# Seminar: Fitting a Helical Minibinder to a Metallopeptidase Domain

The target was a YgjP-like metallopeptidase domain-containing protein from bacteria, and the binder was a minibinder of 67 residues. Nothing here was measured: the structures were predicted by a model, and each mutation's effect was inferred by comparing how that model rated the interfaces.

Target sequence: MKQEVKTTKQHFKRWTDDEEMRWSVQQWATRMGVKIPNIRFQMMENQWGTMTPSGWLALDPMLLTMPKELGEYVIVHELTHLLAPNHGKIFKLFLYAYMPDWEEREQKLQGYSTPRA

Starting binder sequence: MKEYTGDEYIERFKKHKDDPEKALEIFKESLKYFEKNGLDELKIKIKKLAIKFAKDVLKKEGFNFIQ

The predicted pose of the binder on its target:
């Protein structure tokens, strides 16, 4: 009877560090059949991530402080741009196929607002 | 009124592979049904079909991604 329960109601998976997120990018890129991009962490305005024309994936380091599923959504969203040319129906079909709950994740991510108020 | 069986959802998706908008609607509907009913094999199956369909549509429209 000397057990202590730290948390009983909420448990979100968390990023351990930036290397875990880099590894997640590699795994998602491999699963999606796209080239593994070079990764750069940088503070951004009005977006959490972007794919540059030179093939770099830029990610806002604030993602590391959020539930893991939100950073995963940003990763998959940006990698989907390597599969489809725009945000049309085919882009969404890829996104739904790889991450069926992406709308729920995006809604949660929007709760964090634009990072540069 | 009319719900489909799991296999019927798969066949509906296949029949509309020439129409990305309808295919997307059917995919979303099918996945909700499969999730509700714990049909894990069908969830995997329709995801694989959707990826193949999306790639096939892009090839037919002349989009070739060499990544």
């Amino acid at each position: 009877m000397k057990q202590e329960v730290k948390t009983t109601k909420q448990h979100f998976k968390r990023w351990t560090d930036d290397e875990e997120m880099r590894w997640s990018v590699q795994q998602w890129a491999t699963r999606m059949g796209v080239k593994i991009p070079n990764i750069r962490f940088q503070m951004m305005e009005n977006q959490w991530g972007t794919m540059t024309p030179s093939g770099w994936l830029a990610l806002d380091p604030m993602l590391l402080t959020m539930p893991k599923e939100l950073g995963e959504y940003v990763i998959v969203h940006e990698l989907t741009h390597l599969l489809a040319p725009n945000h049309g129906k085919i882009f969404k079909l890829f996104l739904y196929a790889y991450m069926p709950d992406w709308e729920e994740r995006e809604q949660k991510l929007q709760g964090y607002s634009t990072p540069r108020a | 009124m009319k719900e489909y069986t799991g296999d019927e959802y798969i066949e509906r998706f296949k029949k509309h592979k020439d129409d990305p908008e309808k295919a997307l609607e059917i995919f979303k509907e099918s996945l909700k049904y499969f999730e509700k009913n714990g049909l894990d094999e069908l969830k995997i199956k329709i995801k694989k079909l959707a990826i193949k369909f999306a790639k096939d549509v892009l090839k037919k429209e002349g989009f070739n991604f060499i990544q």

In the starting model, the binder's second and third helices lay against a largely greasy target surface. From helix 2, L24 and F27 reached the target's L93 and Y96, while P20 and E21 sat by I90 and K89. From helix 3, L58 packed against A84, I90 and F94, and I51 covered A97 and Y98. K47 lay along A97 and P100. Beyond the helices, the loop residues F63 and F65 leaned on the target's P85 and L83. Each step below changed the best design so far, which I'll call the parent.

## Step 1: E21W

The first mutation was E21W, on helix 2. The modelled interface deteriorated, so the starting design remained the parent. E21 had packed on the target's K89, and W21 still did. The contact survived, then, but a large aromatic ring probably suited this spot poorly.

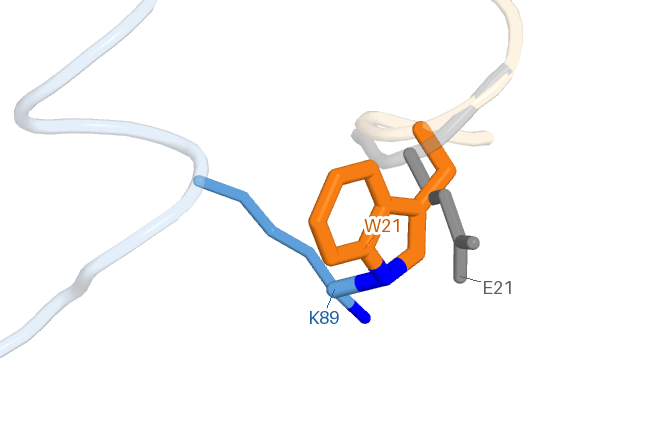
Close-up of E21W beside the target's K89, with the old side chain in gray, the new one in orange and the target residue in blue. Here and below, any dashes link polar atoms that lie close in one sampled model; some don't hold up in repeat predictions, and the text doesn't count them.

## Step 2: F65V

Next came F65V, in the loop near the binder's C-terminus. Computed binding stayed about level, and the parent was kept. F65 had packed on the target's L83; the smaller V65 only grazed L82 and L83. Losing most of an aromatic side chain cost little here, which suggests that this contact was carrying little weight.

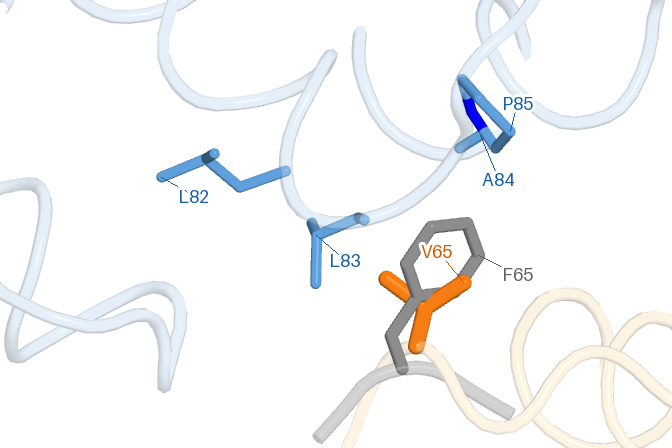
Close-up of F65V with the target's L82, L83, A84 and P85.

## Step 3: E21A/L31I

Two helix 2 mutations were made together, E21A/L31I. The pair was expected to bind about as well as the parent, which stayed in place. A21 still touched the target's K89, and I31 still packed on P100, as L31 had. The preserved contacts fit the flat result, although the pair can't show what either mutation did alone.

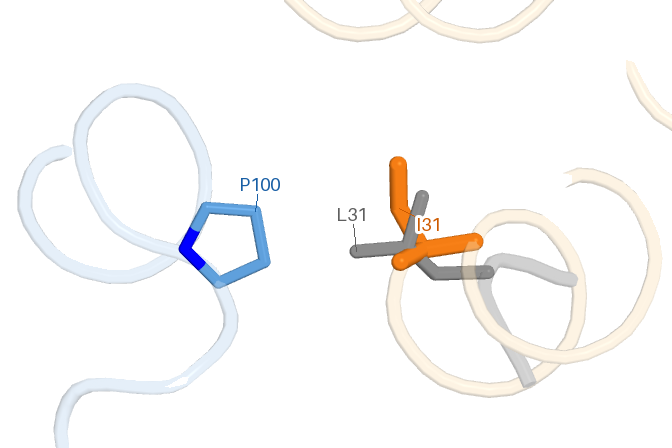
Close-up of L31I with the target's P100.

## Step 4: L58Y

On helix 3, the mutation was L58Y. Computed binding went down sharply, and the parent was unchanged. L58 had been nestled against the target's A84, I90 and F94. With Y58, the model no longer settled on a trustworthy docked arrangement, so there were no new contacts to read. Tyrosine is bulkier than leucine and carries a polar hydroxyl, probably a poor match for such a greasy patch.

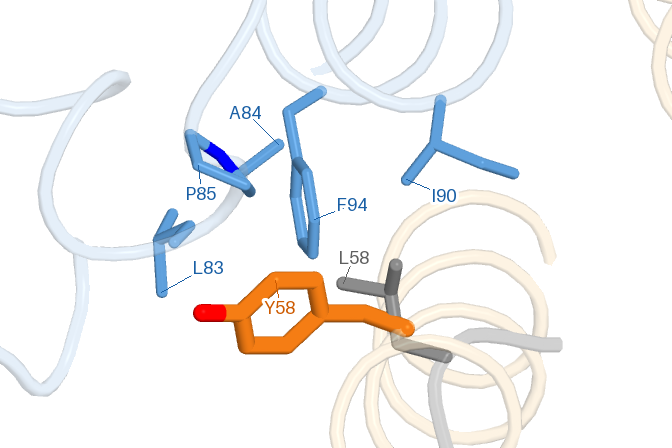
Close-up of L58Y with the target's L83, A84, P85, I90 and F94.

## Step 5: F27W/F65E

This step joined F27W on helix 2 with F65E in the loop. The double mutant was expected to be a much weaker binder, and it was set aside. In the parent, F27 packed on the target's L93, Y96 and A97, and F65 on L83. The variant gave no dependable placement on the target. The larger ring at 27 or the new charge at 65 could be responsible; the pair doesn't separate them.

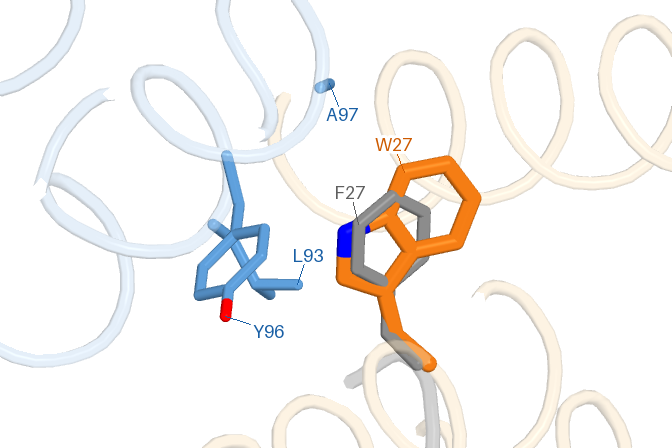
Close-up of F27W with the target's L93, Y96 and A97.

## Step 6: K43F

The mutation was K43F, near the start of helix 3. The modelled interface improved, and this design became the new parent. K43 had made no steady contact with the target, whereas F43 packed on P100. Swapping a charged side chain for a greasy aromatic one probably helped by putting a hydrophobic surface against that proline.

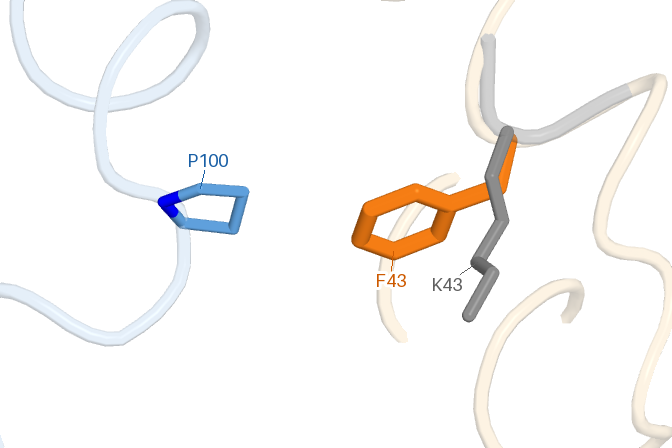
Close-up of K43F with the target's P100.

## Step 7: F65V

F65V was tried again, now in the parent carrying F43. Once more it made next to no difference to computed binding, and the parent stood. In this parent's model F65 leaned on the target's P85, while V65 had no steady contact at all. Even the complete loss of that contact went almost unnoticed, suggesting again that this loop position contributed little.

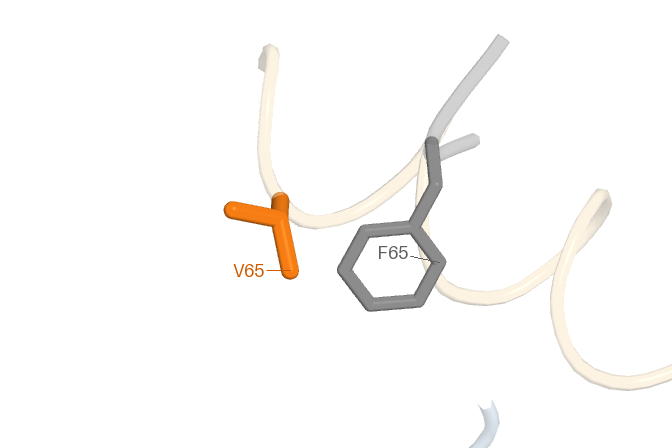
Close-up of F65V, with the old binder laid onto the new pose and no target residue close enough to be drawn.

## Step 8: L24I

Back on helix 2, the mutation was L24I. Computed binding went down, so the parent was retained. L24 had spanned the target's K89, K92, L93 and Y96; I24 kept only L93 and Y96. Elsewhere, E21 gained a salt bridge with K89 and K28 a hydrogen bond to Y96, but these didn't make up the difference. The two side chains are equally greasy, so the likelier cause is isoleucine's different shape, which left less of the surface covered.

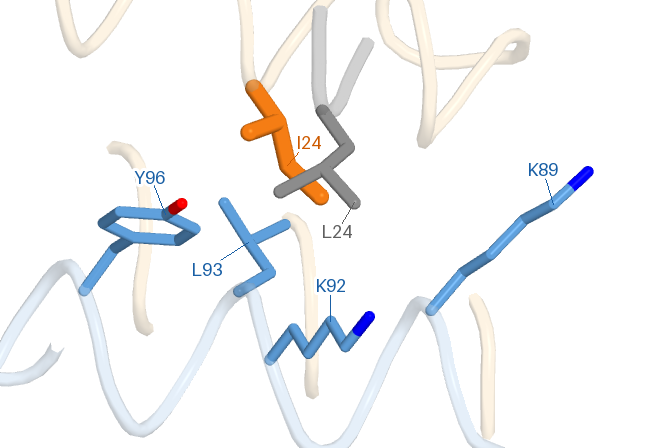
Close-up of L24I with the target's K89, K92, L93 and Y96.

## Step 9: E61L

At the end of helix 3, the mutation was E61L. The variant was expected to be a weaker binder, and the parent remained. E61 had formed a hydrogen bond to the target's H87. Leucine can't form one through its side chain, and L61 made no steady contact. F65 picked up packing on L83, but the lost polar contact probably mattered more.

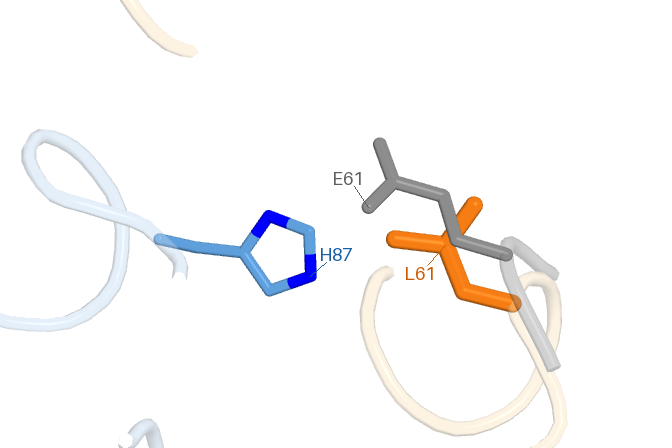
Close-up of E61L with the target's H87.

## Step 10: F27L

Position 27 came up again, this time as F27L alone. The modelled interface improved, and F27L joined K43F in the new parent. F27 had packed on the target's L93, Y96 and A97; L27 held on to L93 and Y96 and let go of A97. Fewer contacts went with a better prediction, so the contact list doesn't explain the gain. Perhaps the smaller side chain simply fit with less crowding.

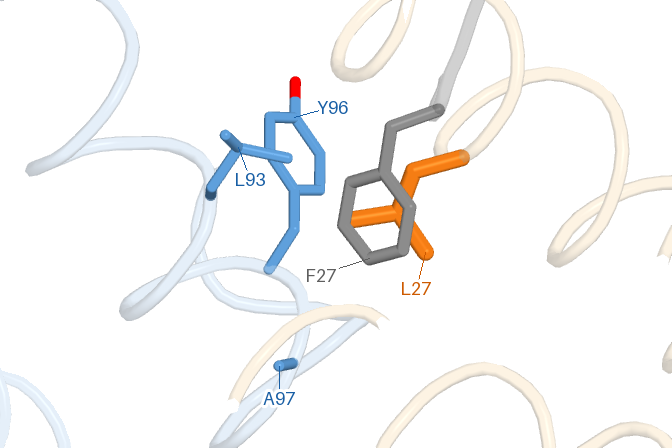
Close-up of F27L with the target's L93, Y96 and A97.

## Step 11: L27P/K28M

Two neighbors on helix 2 changed together, L27P/K28M. Computed binding fell steeply, and the parent was kept. L27 had packed on the target's L93 and Y96, and K28 on Y96; the variant had no reliable docked position. Proline tends to disrupt helices, which makes L27P the natural suspect, but K28M was never tested apart from it.

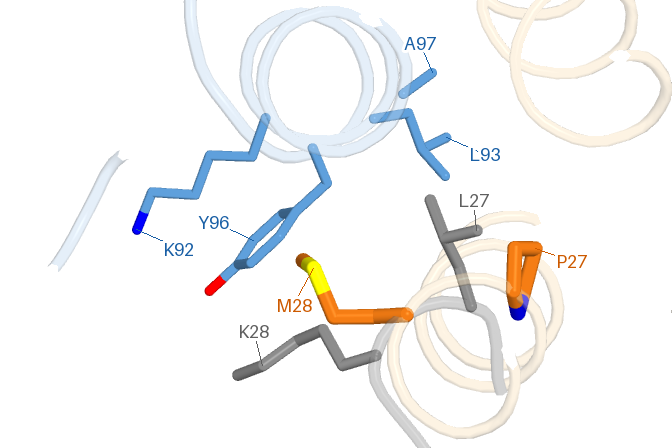
Close-up of L27P and K28M, with the variant laid onto the earlier design's pose and the target's K92, L93, Y96 and A97 drawn.

## Step 12: K47L

On helix 3, the mutation was K47L. The modelled interface deteriorated badly, and the parent held. This one is a puzzle. K47 had packed on the target's A97 and P100 while sitting near R31, another positive charge. L47 kept both packing contacts and removed the like-charge pairing, and F65 even gained packing on L83. The contacts don't account for the drop.

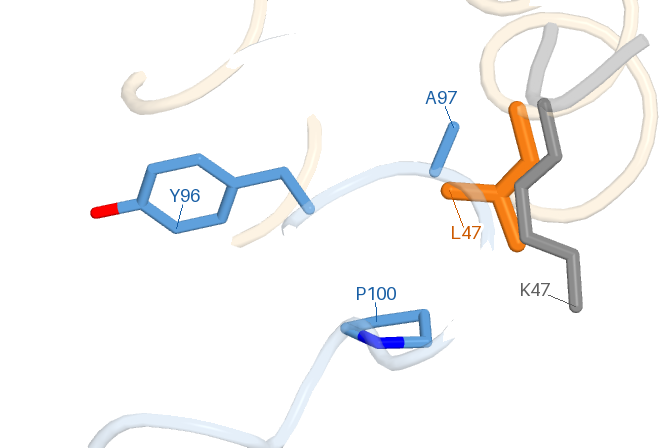
Close-up of K47L with the target's Y96, A97 and P100.

## Step 13: L27Y

Position 27 was tested once more, with L27Y. This was expected to be a far weaker binder, so L27 stayed in the parent. L27 had packed on the target's L93 and Y96, and with Y27 the model found no convincing arrangement. Since phenylalanine had been workable here, tyrosine's added polar hydroxyl may be what this greasy spot didn't accept.

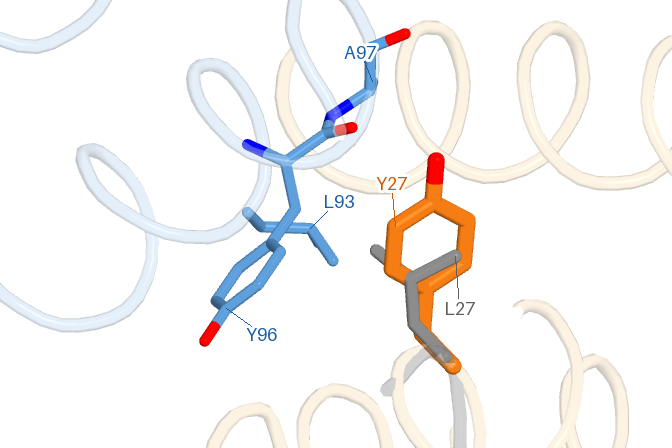
Close-up of L27Y with the target's L93, Y96 and A97.

## Step 14: E35K/F63Y

This step paired E35K on helix 2 with F63Y in the loop. Computed binding went up, and both mutations passed into the new parent. Neither E35 nor K35 steadily touched the target. F63 had no steady contact in the parent either, while Y63 just brushed N86, and F65 gained packing on L83. These are small changes, and the pair leaves open which mutation helped.

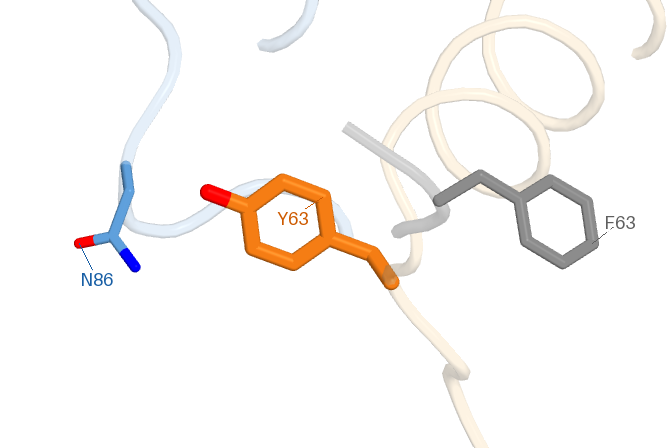
Close-up of F63Y with the target's N86, with the old binder laid onto the new pose.

## Step 15: E21Y

E21Y returned to the first position tested. The modelled interface deteriorated, and the parent was left alone. E21 had packed on the target's K89, whereas Y21 moved over to I90. As with tryptophan, a bulky aromatic side chain appeared not to suit this place.

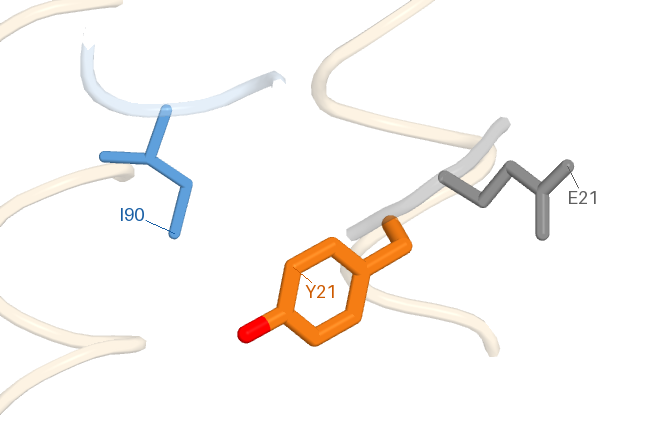
Close-up of E21Y with the target's I90, with the old binder laid onto the new pose.

## Step 16: Y33H

The mutation was Y33H, on helix 2. It left computed binding essentially where it was, and the parent didn't change. Neither Y33 nor H33 had a steady contact with the target, which fits the flat result.

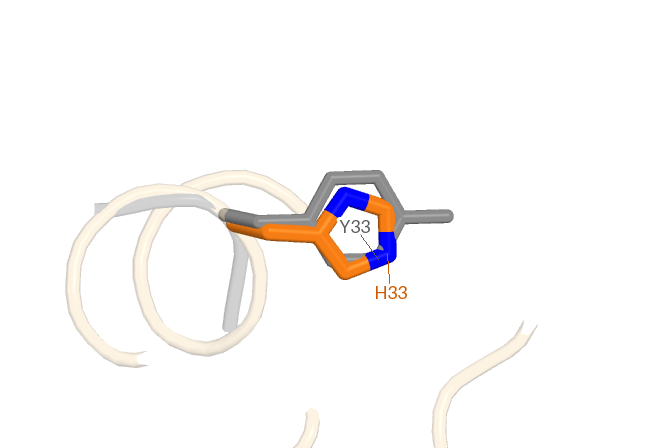
Close-up of Y33H, with no target residue close enough to be drawn.

## The design that came through

The best design was the parent from step 14, carrying F27L, K43F, E35K and F63Y. It was predicted to be a far stronger binder than the starting design, with a confidently modelled interface.

Final binder sequence: MKEYTGDEYIERFKKHKDDPEKALEILKESLKYFKKNGLDELFIKIKKLAIKFAKDVLKKEGYNFIQ

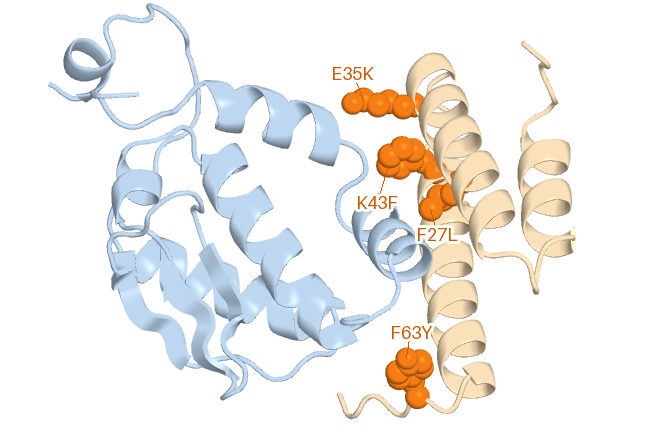
The whole final complex, with the target in pale blue, the binder in pale orange and the side chains that differ from the start as orange spheres.

## What this target wants from a binder

The predictions favor a greasy helical face against the target's I90, L93, F94, Y96 and P100. Binder positions 24, 27 and 58 carry much of it, and leucine was the best residue tried at each. Isoleucine at 24 cost binding, and tyrosine at 27 or 58 cost a great deal. Proline at 27 also looks like one to avoid, though it was tested only alongside K28M. Position 43 favors phenylalanine, which packs on P100.

Polar residues still have their places. The predictions favor keeping K47, for reasons the contacts don't reveal, and E61, which could hydrogen-bond to H87. Position 21, beside K89, disfavored large aromatics; alanine appeared tolerable, but only in a pair with L31I.

Position 65 accepted valine twice with little change, while glutamate there remains unresolved because it came with F27W. Position 33 seems free to vary. E35K and F63Y are best kept together until each has been tested alone.